# A minibinder against a Mesorhizobium 2OG-Fe(II) oxygenase

## The starting design

The target was a 2OG-Fe(II) oxygenase, or possibly one domain of it, from an unclassified Mesorhizobium.

Target sequence: MSPTTIVRYNAGGFYQEHRDSGPTLDRIYSFVTYLNGDFTGGSTVFPDRGMQVKATPGHAVVFPSDELHKGDTVTSGTKFIATTWLLSG

Starting binder, 84 residues: SLSSSLKIKKPFVVPIPPEIMNELKKMKDDFIKYLEKLEEKNKNPQEEEEEQNMTDFQYDFEALQRFFAKVVKEEAKKEAKELQ

Structure prediction before any mutation:
């Protein structure tokens, strides 16, 4: 398991479409925990599945690290999440 | 092959235990203090054009790691039963 990364997104903040796994990264599963809910936008979106996860505080979305996903733009407020990965080795 | 592996197929959502969530909130509060320090140092007018809309910081949190390892194990077992 990787360290836990706390991330802040200000209004206008986003993360483009990506996969968490790569040639030098042995990430198997990704975990995104929502730490607050006093913002708008900022959903976790899975384009290949036509799926969007609402940022609900006290909940985590769990997904395969090779899953294409993005962080939608925060339209108002400030978003805080915690990210962690399960590693193969 | 991927079709023969016991693997989580799609994203799913889980609630975080309250004790673990309380520690994450403390880490968030500590991170906010760190961000305030960065803002004190960023009184630099030359970089006004570039706005950082994402900032991060790393923490060690074994209890969360153990919780997520358990979550994945339980979900993999559930997937195995559905394949039988």

All structures and binding effects here were computed rather than measured, and they may be mistaken.

The binder paired with the target along two strand edges. Its first strand and the loop after it, A-to-Z a short stretch from F12 to I16, hydrogen-bonded to the backbone of target V62, A60 and G58. Its second strand, M54 to Y59, ran along target T4 to Y9. The first helix lay on target I6, R8, L35 and F80, and the third helix faced target Y29, F31 and T84. Each mutant was built on the best design so far, called the template, and compared with it.

## The first strand and first helix

The predicted binding change for P15->K was essentially none. The proline, in the first strand, had only grazed target G58 and H59. The lysine rested against H59, but this brought no evident benefit, and the template was kept.

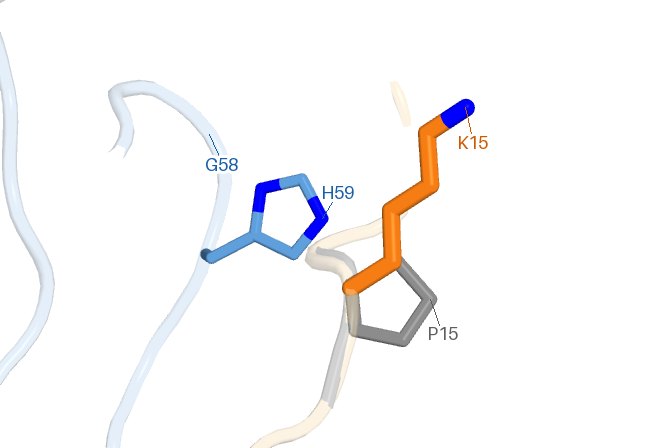
P15->K beside target G58 and H59, with the old side chain gray, the new one orange and target residues blue. Only one of the repeated predictions is pictured each time, with dashes for its possible hydrogen bonds; the text follows the consensus of the predictions, so the two can differ.

Binding was next examined for F31->Y, and the computed result was parity with the template. Both rings packed from the first helix onto target I6, V7, R8 and F80, suggesting room for a hydroxyl. Binder N53 and T55 lost hydrogen bonds to target N10 and R8 without an apparent net cost. The mutation was not adopted.

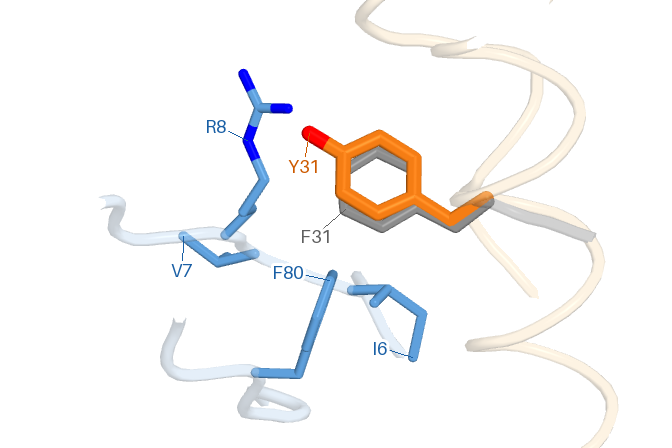
F31->Y with target I6, V7, R8 and F80.

## The third helix and neighboring positions

The model estimated that E47->N, F68->V and A69->R together boosted binding. In the third helix, F68 had touched target M1, F31, A60 and T84, whereas the smaller valine touched F31 and L86. R69 also reached L86, where alanine had made no lasting contact. Loop position 47 stayed off the target. Binder L24 gained target T33 and A82, and binder L64 gained T4, so the helices may have settled more closely. This mutant could not apportion the credit, and all three mutations entered the template.

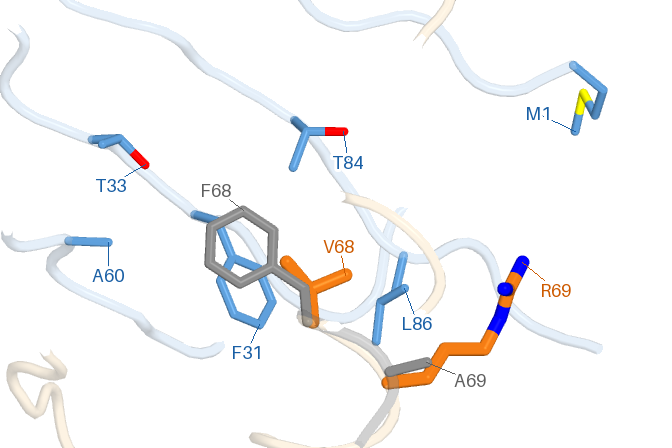
F68->V and A69->R with target M1, F31, T33, A60, T84 and L86.

The combination of L35->E, E62->L and V71->R was worth a look, because it was predicted to impair binding severely. In the first helix, E35 replaced packing on target R8 with a salt bridge. In the third helix, position 62 remained out of contact, and R71 lost the valine's hold on target F31. A long, charged side chain may suit that hydrophobic spot poorly, though its effect was not isolated. The mutant was dropped.

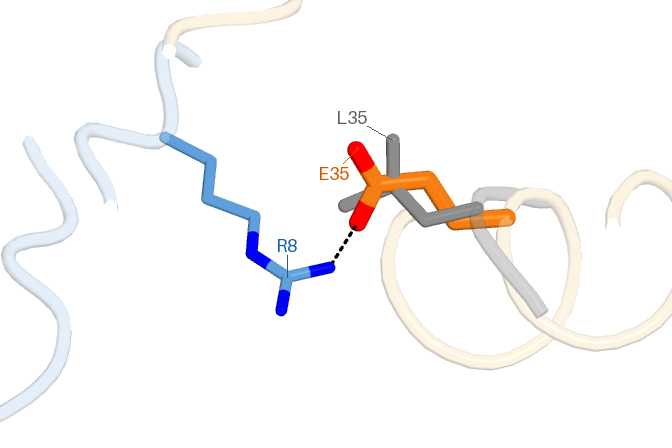
L35->E beside target R8.

## The N-terminal segment and the helices

The model said F12->A strengthened the interface. Alanine kept the first strand's backbone hydrogen bond to target V62 but gave up the ring's packing there. Meanwhile binder I8 gained contact with target V62, P11 with E67, and V14 with A60. Removing the ring probably let its neighbors lie closer to the target. This mutant became the template.

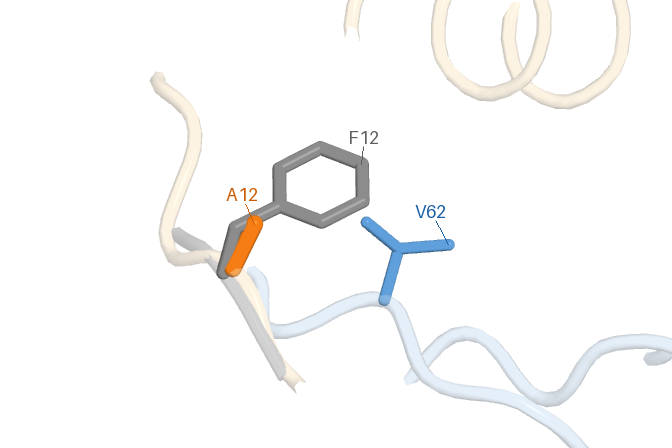
F12->A beside target V62.

For I32->D, E48->V and V68->F, the predicted change in binding was a decrease. D32 still touched target F80, now placing a charge against an aromatic ring, and position 48 in the second helix made no contact. F68 regained target A60 and T84 but left L86, while binder V14 and I16 lost target F31. Either the charge or the bulk could have contributed. None was kept.

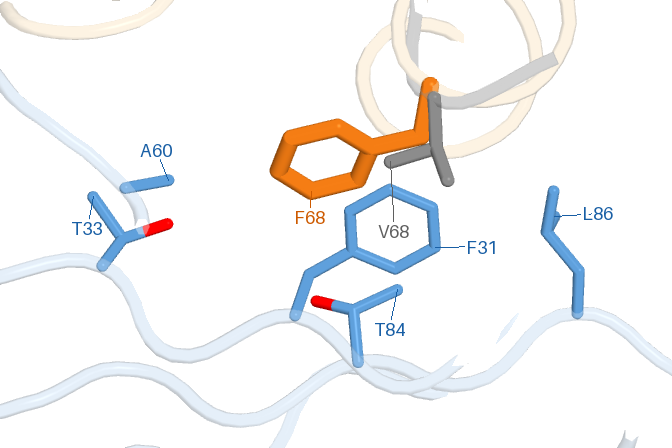
V68->F with target F31, T33, A60, T84 and L86.

When I8->V was examined, predicted binding came out level with the template. The shorter loop residue retained its packing and backbone hydrogen bond with target Y29 but no longer reached V62, F63 or P64. Those extra contacts seemed dispensable. The template retained isoleucine.

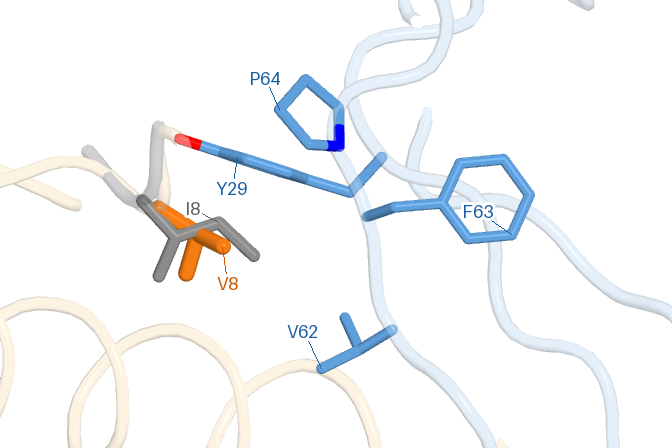
I8->V with target Y29, V62, F63 and P64.

The model estimated that I8->V, P15->K and V68->F greatly diminished binding. V8 again held only target Y29, and K15 just brushed G58 and H59. F68 spread over target M1, F31, A60 and T84, while binder V14 and I16 again lost target F31. The first two mutations had each been neutral alone, which cast suspicion on the phenylalanine. The set was rejected.

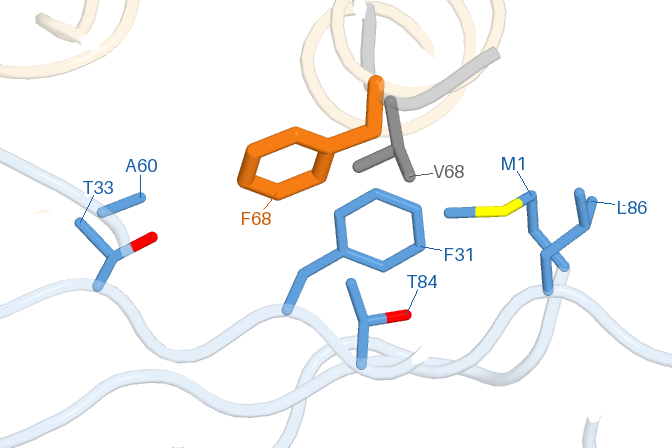
V68->F amid target M1, F31, T33, A60, T84 and L86.

S3->L, Q46->S and V68->F deserved a look, as together they sharply impaired predicted binding. Loop positions 3 and 46 had no stable target contact before or after. F68 again traded target L86 for M1, A60 and T84, and binder I8, P11 and V14 each lost packing. As the only mutation at the interface, it was the likeliest cause. The template stood.

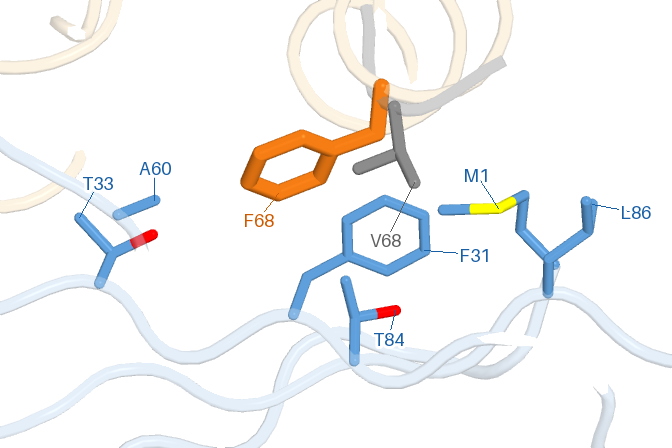
V68->F shown against target M1, F31, T33, A60, T84 and L86.

## The second strand and the flanking helices

According to the model, F31->H, Q52->G and F57->D greatly weakened the interface. Histidine kept only target I6 from the broad patch under the old ring. G52, in the second helix, lost its packing and backbone bond with target F14, and D57 lost the second strand's backbone bond to I6. Polar replacements for two aromatics may have loosened this whole side, although the mutations could not be separated. All were discarded.

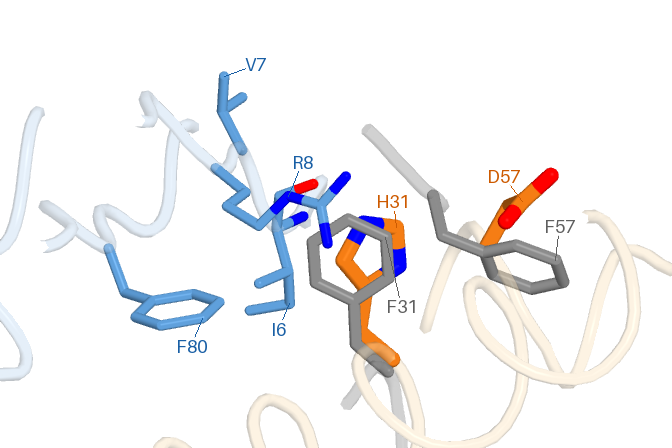
F31->H and F57->D with target I6, V7, R8 and F80.

For V68->F alone, the computed binding change was a large decrease. The ring touched target M1, F31 and A60, where valine had touched F31 and L86. Binder I8 lost target V62, P11 lost E67, and V14 lost F31, despite new contacts from Q65, R69 and V72. The ring probably crowded the N-terminal segment away from the target. Binder V14 had lost target F31 in each mutant that restored phenylalanine, consistent with that reading. Valine stayed.

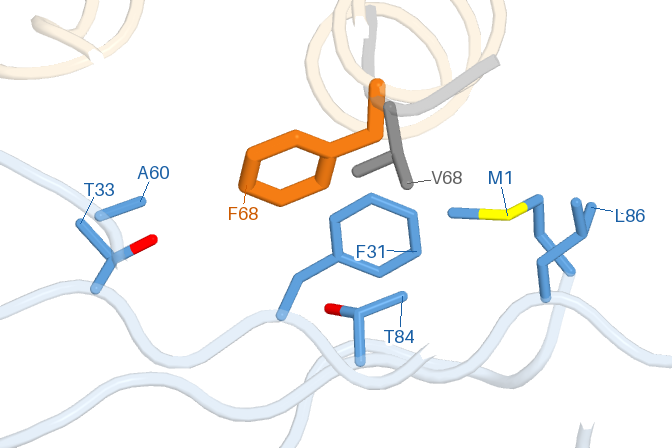
The single mutation V68->F with target M1, F31, T33, A60, T84 and L86.

Binding was examined for K10->Y, K28->D and Y59->H, and the prediction was a heavy loss relative to the template. Loop residue Y10 packed on target R49, which lysine had only skimmed. D28, in the first helix, still met target L35 and F80, though aspartate offers little nonpolar surface. H59 lost the tyrosine's backbone bond to target T4 and its packing on I6. Fraying at this end of the second strand was one plausible cause, and the mutant was set aside.

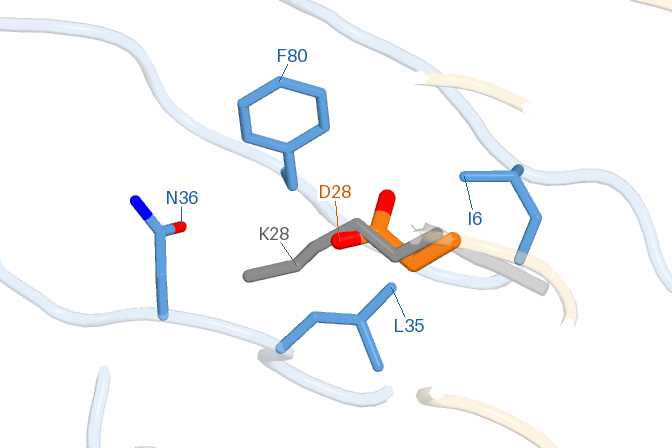
K28->D with target I6, L35, N36 and F80.

The model estimated that P15->K, F57->A and Y59->K reduced binding greatly. K15 hardly met target G58 and H59. A57 and K59 preserved their backbone bonds to target I6 and T4, but the tyrosine's packing on I6 disappeared, as did binder F31's contact with target V7. Since P15->K had been neutral alone, the second strand appeared to need one or both rings as well as backbone pairing. The template was unchanged.

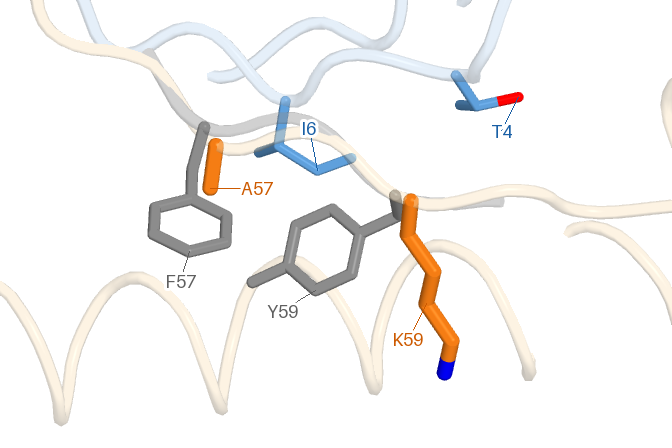
F57->A and Y59->K with target T4 and I6.

## The second helix and positions around the second strand

E48->V merited a look, because it did not move predicted binding. Neither residue made steady contact with the target from this second-helix position, which probably explained the indifference to charge. It was not carried forward.

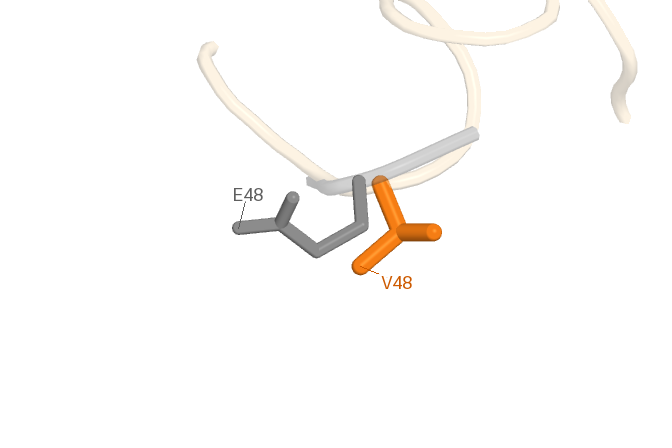
E48->V, with no target residue near enough to draw.

The model said F61->A weakened the interface. Both residues, in the loop after the second strand, scarcely touched target T4, so direct contacts did not explain the result. Binder V14, N53 and Q58 lost packing on target A60, G12 and T5, respectively, hinting that the ring supported the binder's own shape. Phenylalanine was retained.

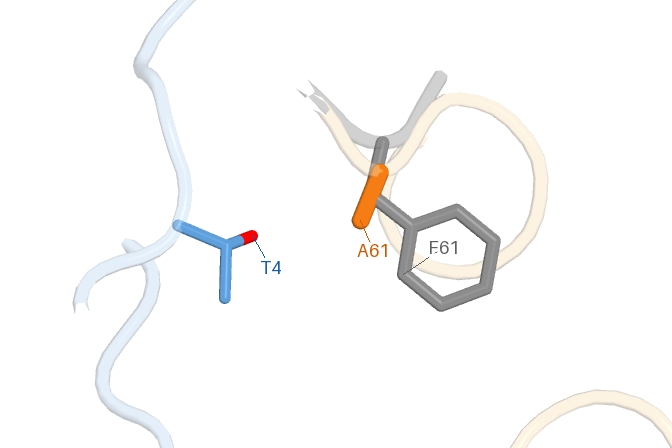
F61->A beside target T4.

With K25->A, E51->L and L64->F, the predicted change in binding was downward. A25 lost a faint contact with target L35, and position 51 remained off the target. In the third helix, F64 kept the leucine's contacts with target T4 and T84 but lost F31, as did binder V14 and I16. Extra bulk may have disturbed this cluster, though F64 was not tried alone. The mutant was dropped.

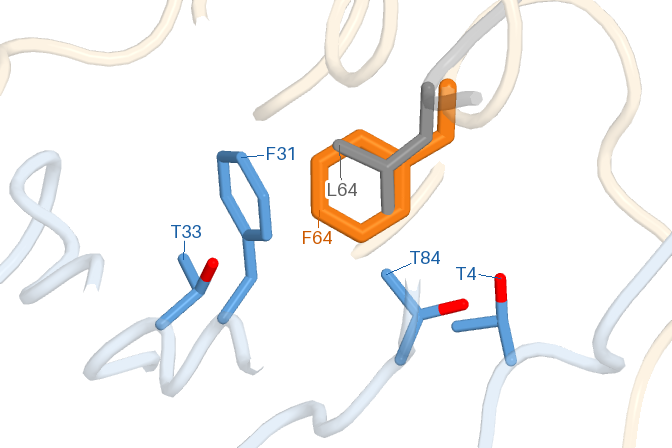
L64->F with target T4, F31, T33 and T84.

For the Q52->K mutant, computed binding was on a par with the template. Lysine lost the glutamine's packing and backbone bond with target F14, and binder N53 lost target G12. These peripheral contacts apparently mattered little. Glutamine stayed.

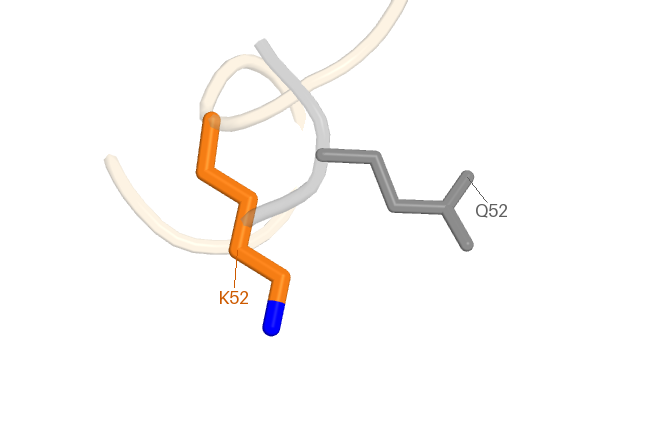
Q52->K, with the old binder laid onto the new pose and no target residue near enough to draw.

The model estimated that E39->Q did not appreciably change binding. The neutral amide gave up the first helix's salt bridge to target R8. That pairing probably contributed little, as is common for charges exposed to water. The template was kept.

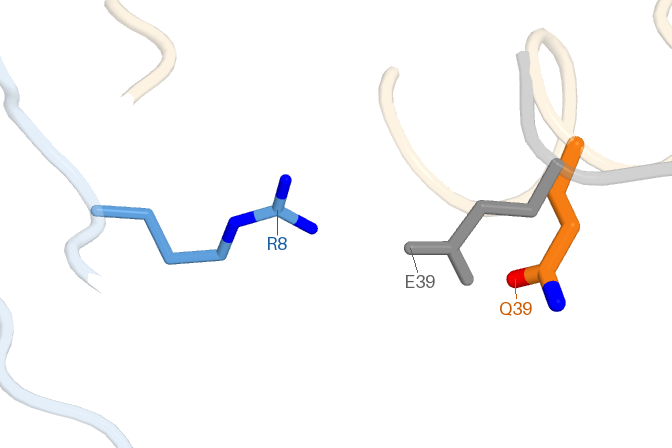
E39->Q near target R8.

T55->P, Q58->E and Q65->D were worth a look, because they badly impaired predicted binding. Proline, which has no backbone NH, lost the threonine's hydrogen bonds to target R8, and E58 left target P3 and T5. In the third helix, the shorter D65 kept target M1 but lost hydrogen bonds to T84 and the W85 backbone. Distortion of the second strand was a plausible cause, but no mutation was isolated, and none was kept.

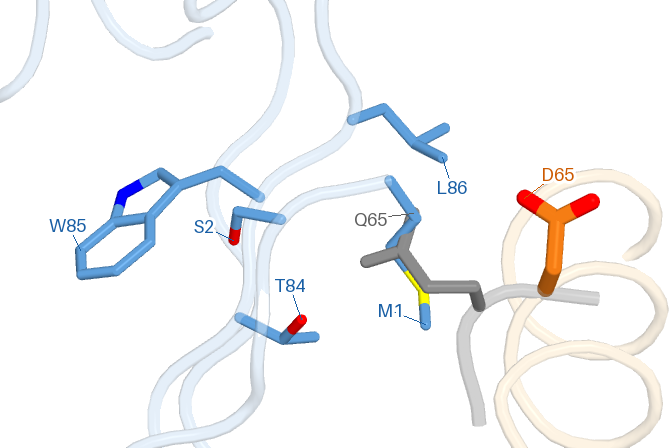
Q65->D with target M1, S2, T84, W85 and L86.

## The final design and what the target wants

The best design carried F12->A, E47->N, F68->V and A69->R. It was predicted to bind far better than the start, with a confidently modelled interface.

Final binder: SLSSSLKIKKPAVVPIPPEIMNELKKMKDDFIKYLEKLEEKNKNPQNEEEEQNMTDFQYDFEALQRFVRKVVKEEAKKEAKELQ

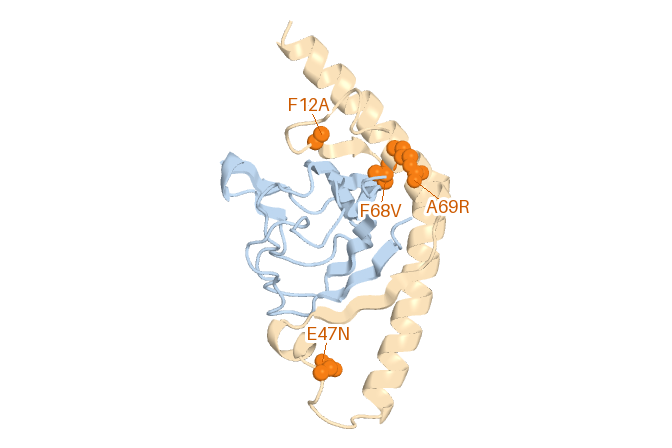
The final complex, with the target pale blue, the binder pale orange and side chains that differ from the start as orange spheres.

The predictions favored pairing with both target strand edges, through binder A12, V14 and I16 on one side and T55, F57 and Y59 on the other. Binder position 12 did better with alanine than phenylalanine. Around target F31, they favored compact hydrophobic side chains, most clearly valine at binder 68 and, more tentatively, L64 and V71.

Aromatics suited the other side: phenylalanine or tyrosine at binder 31 over target I6, R8 and F80, with F57 and Y59 in the second strand and F61 just beyond it. Binder positions 8, 15, 39, 48 and 52 tolerated the single substitutions tried.

The predictions argued against a bulky ring at binder 68 and against removing the ring at 61. On the weaker evidence of combined mutations, they also disfavored proline at 55, loss of the second strand's aromatics, and new charges facing target F31 or F80. Added contacts or salt bridges did not reliably improve predicted binding, and each side chain was best judged by how well it let its neighbors sit.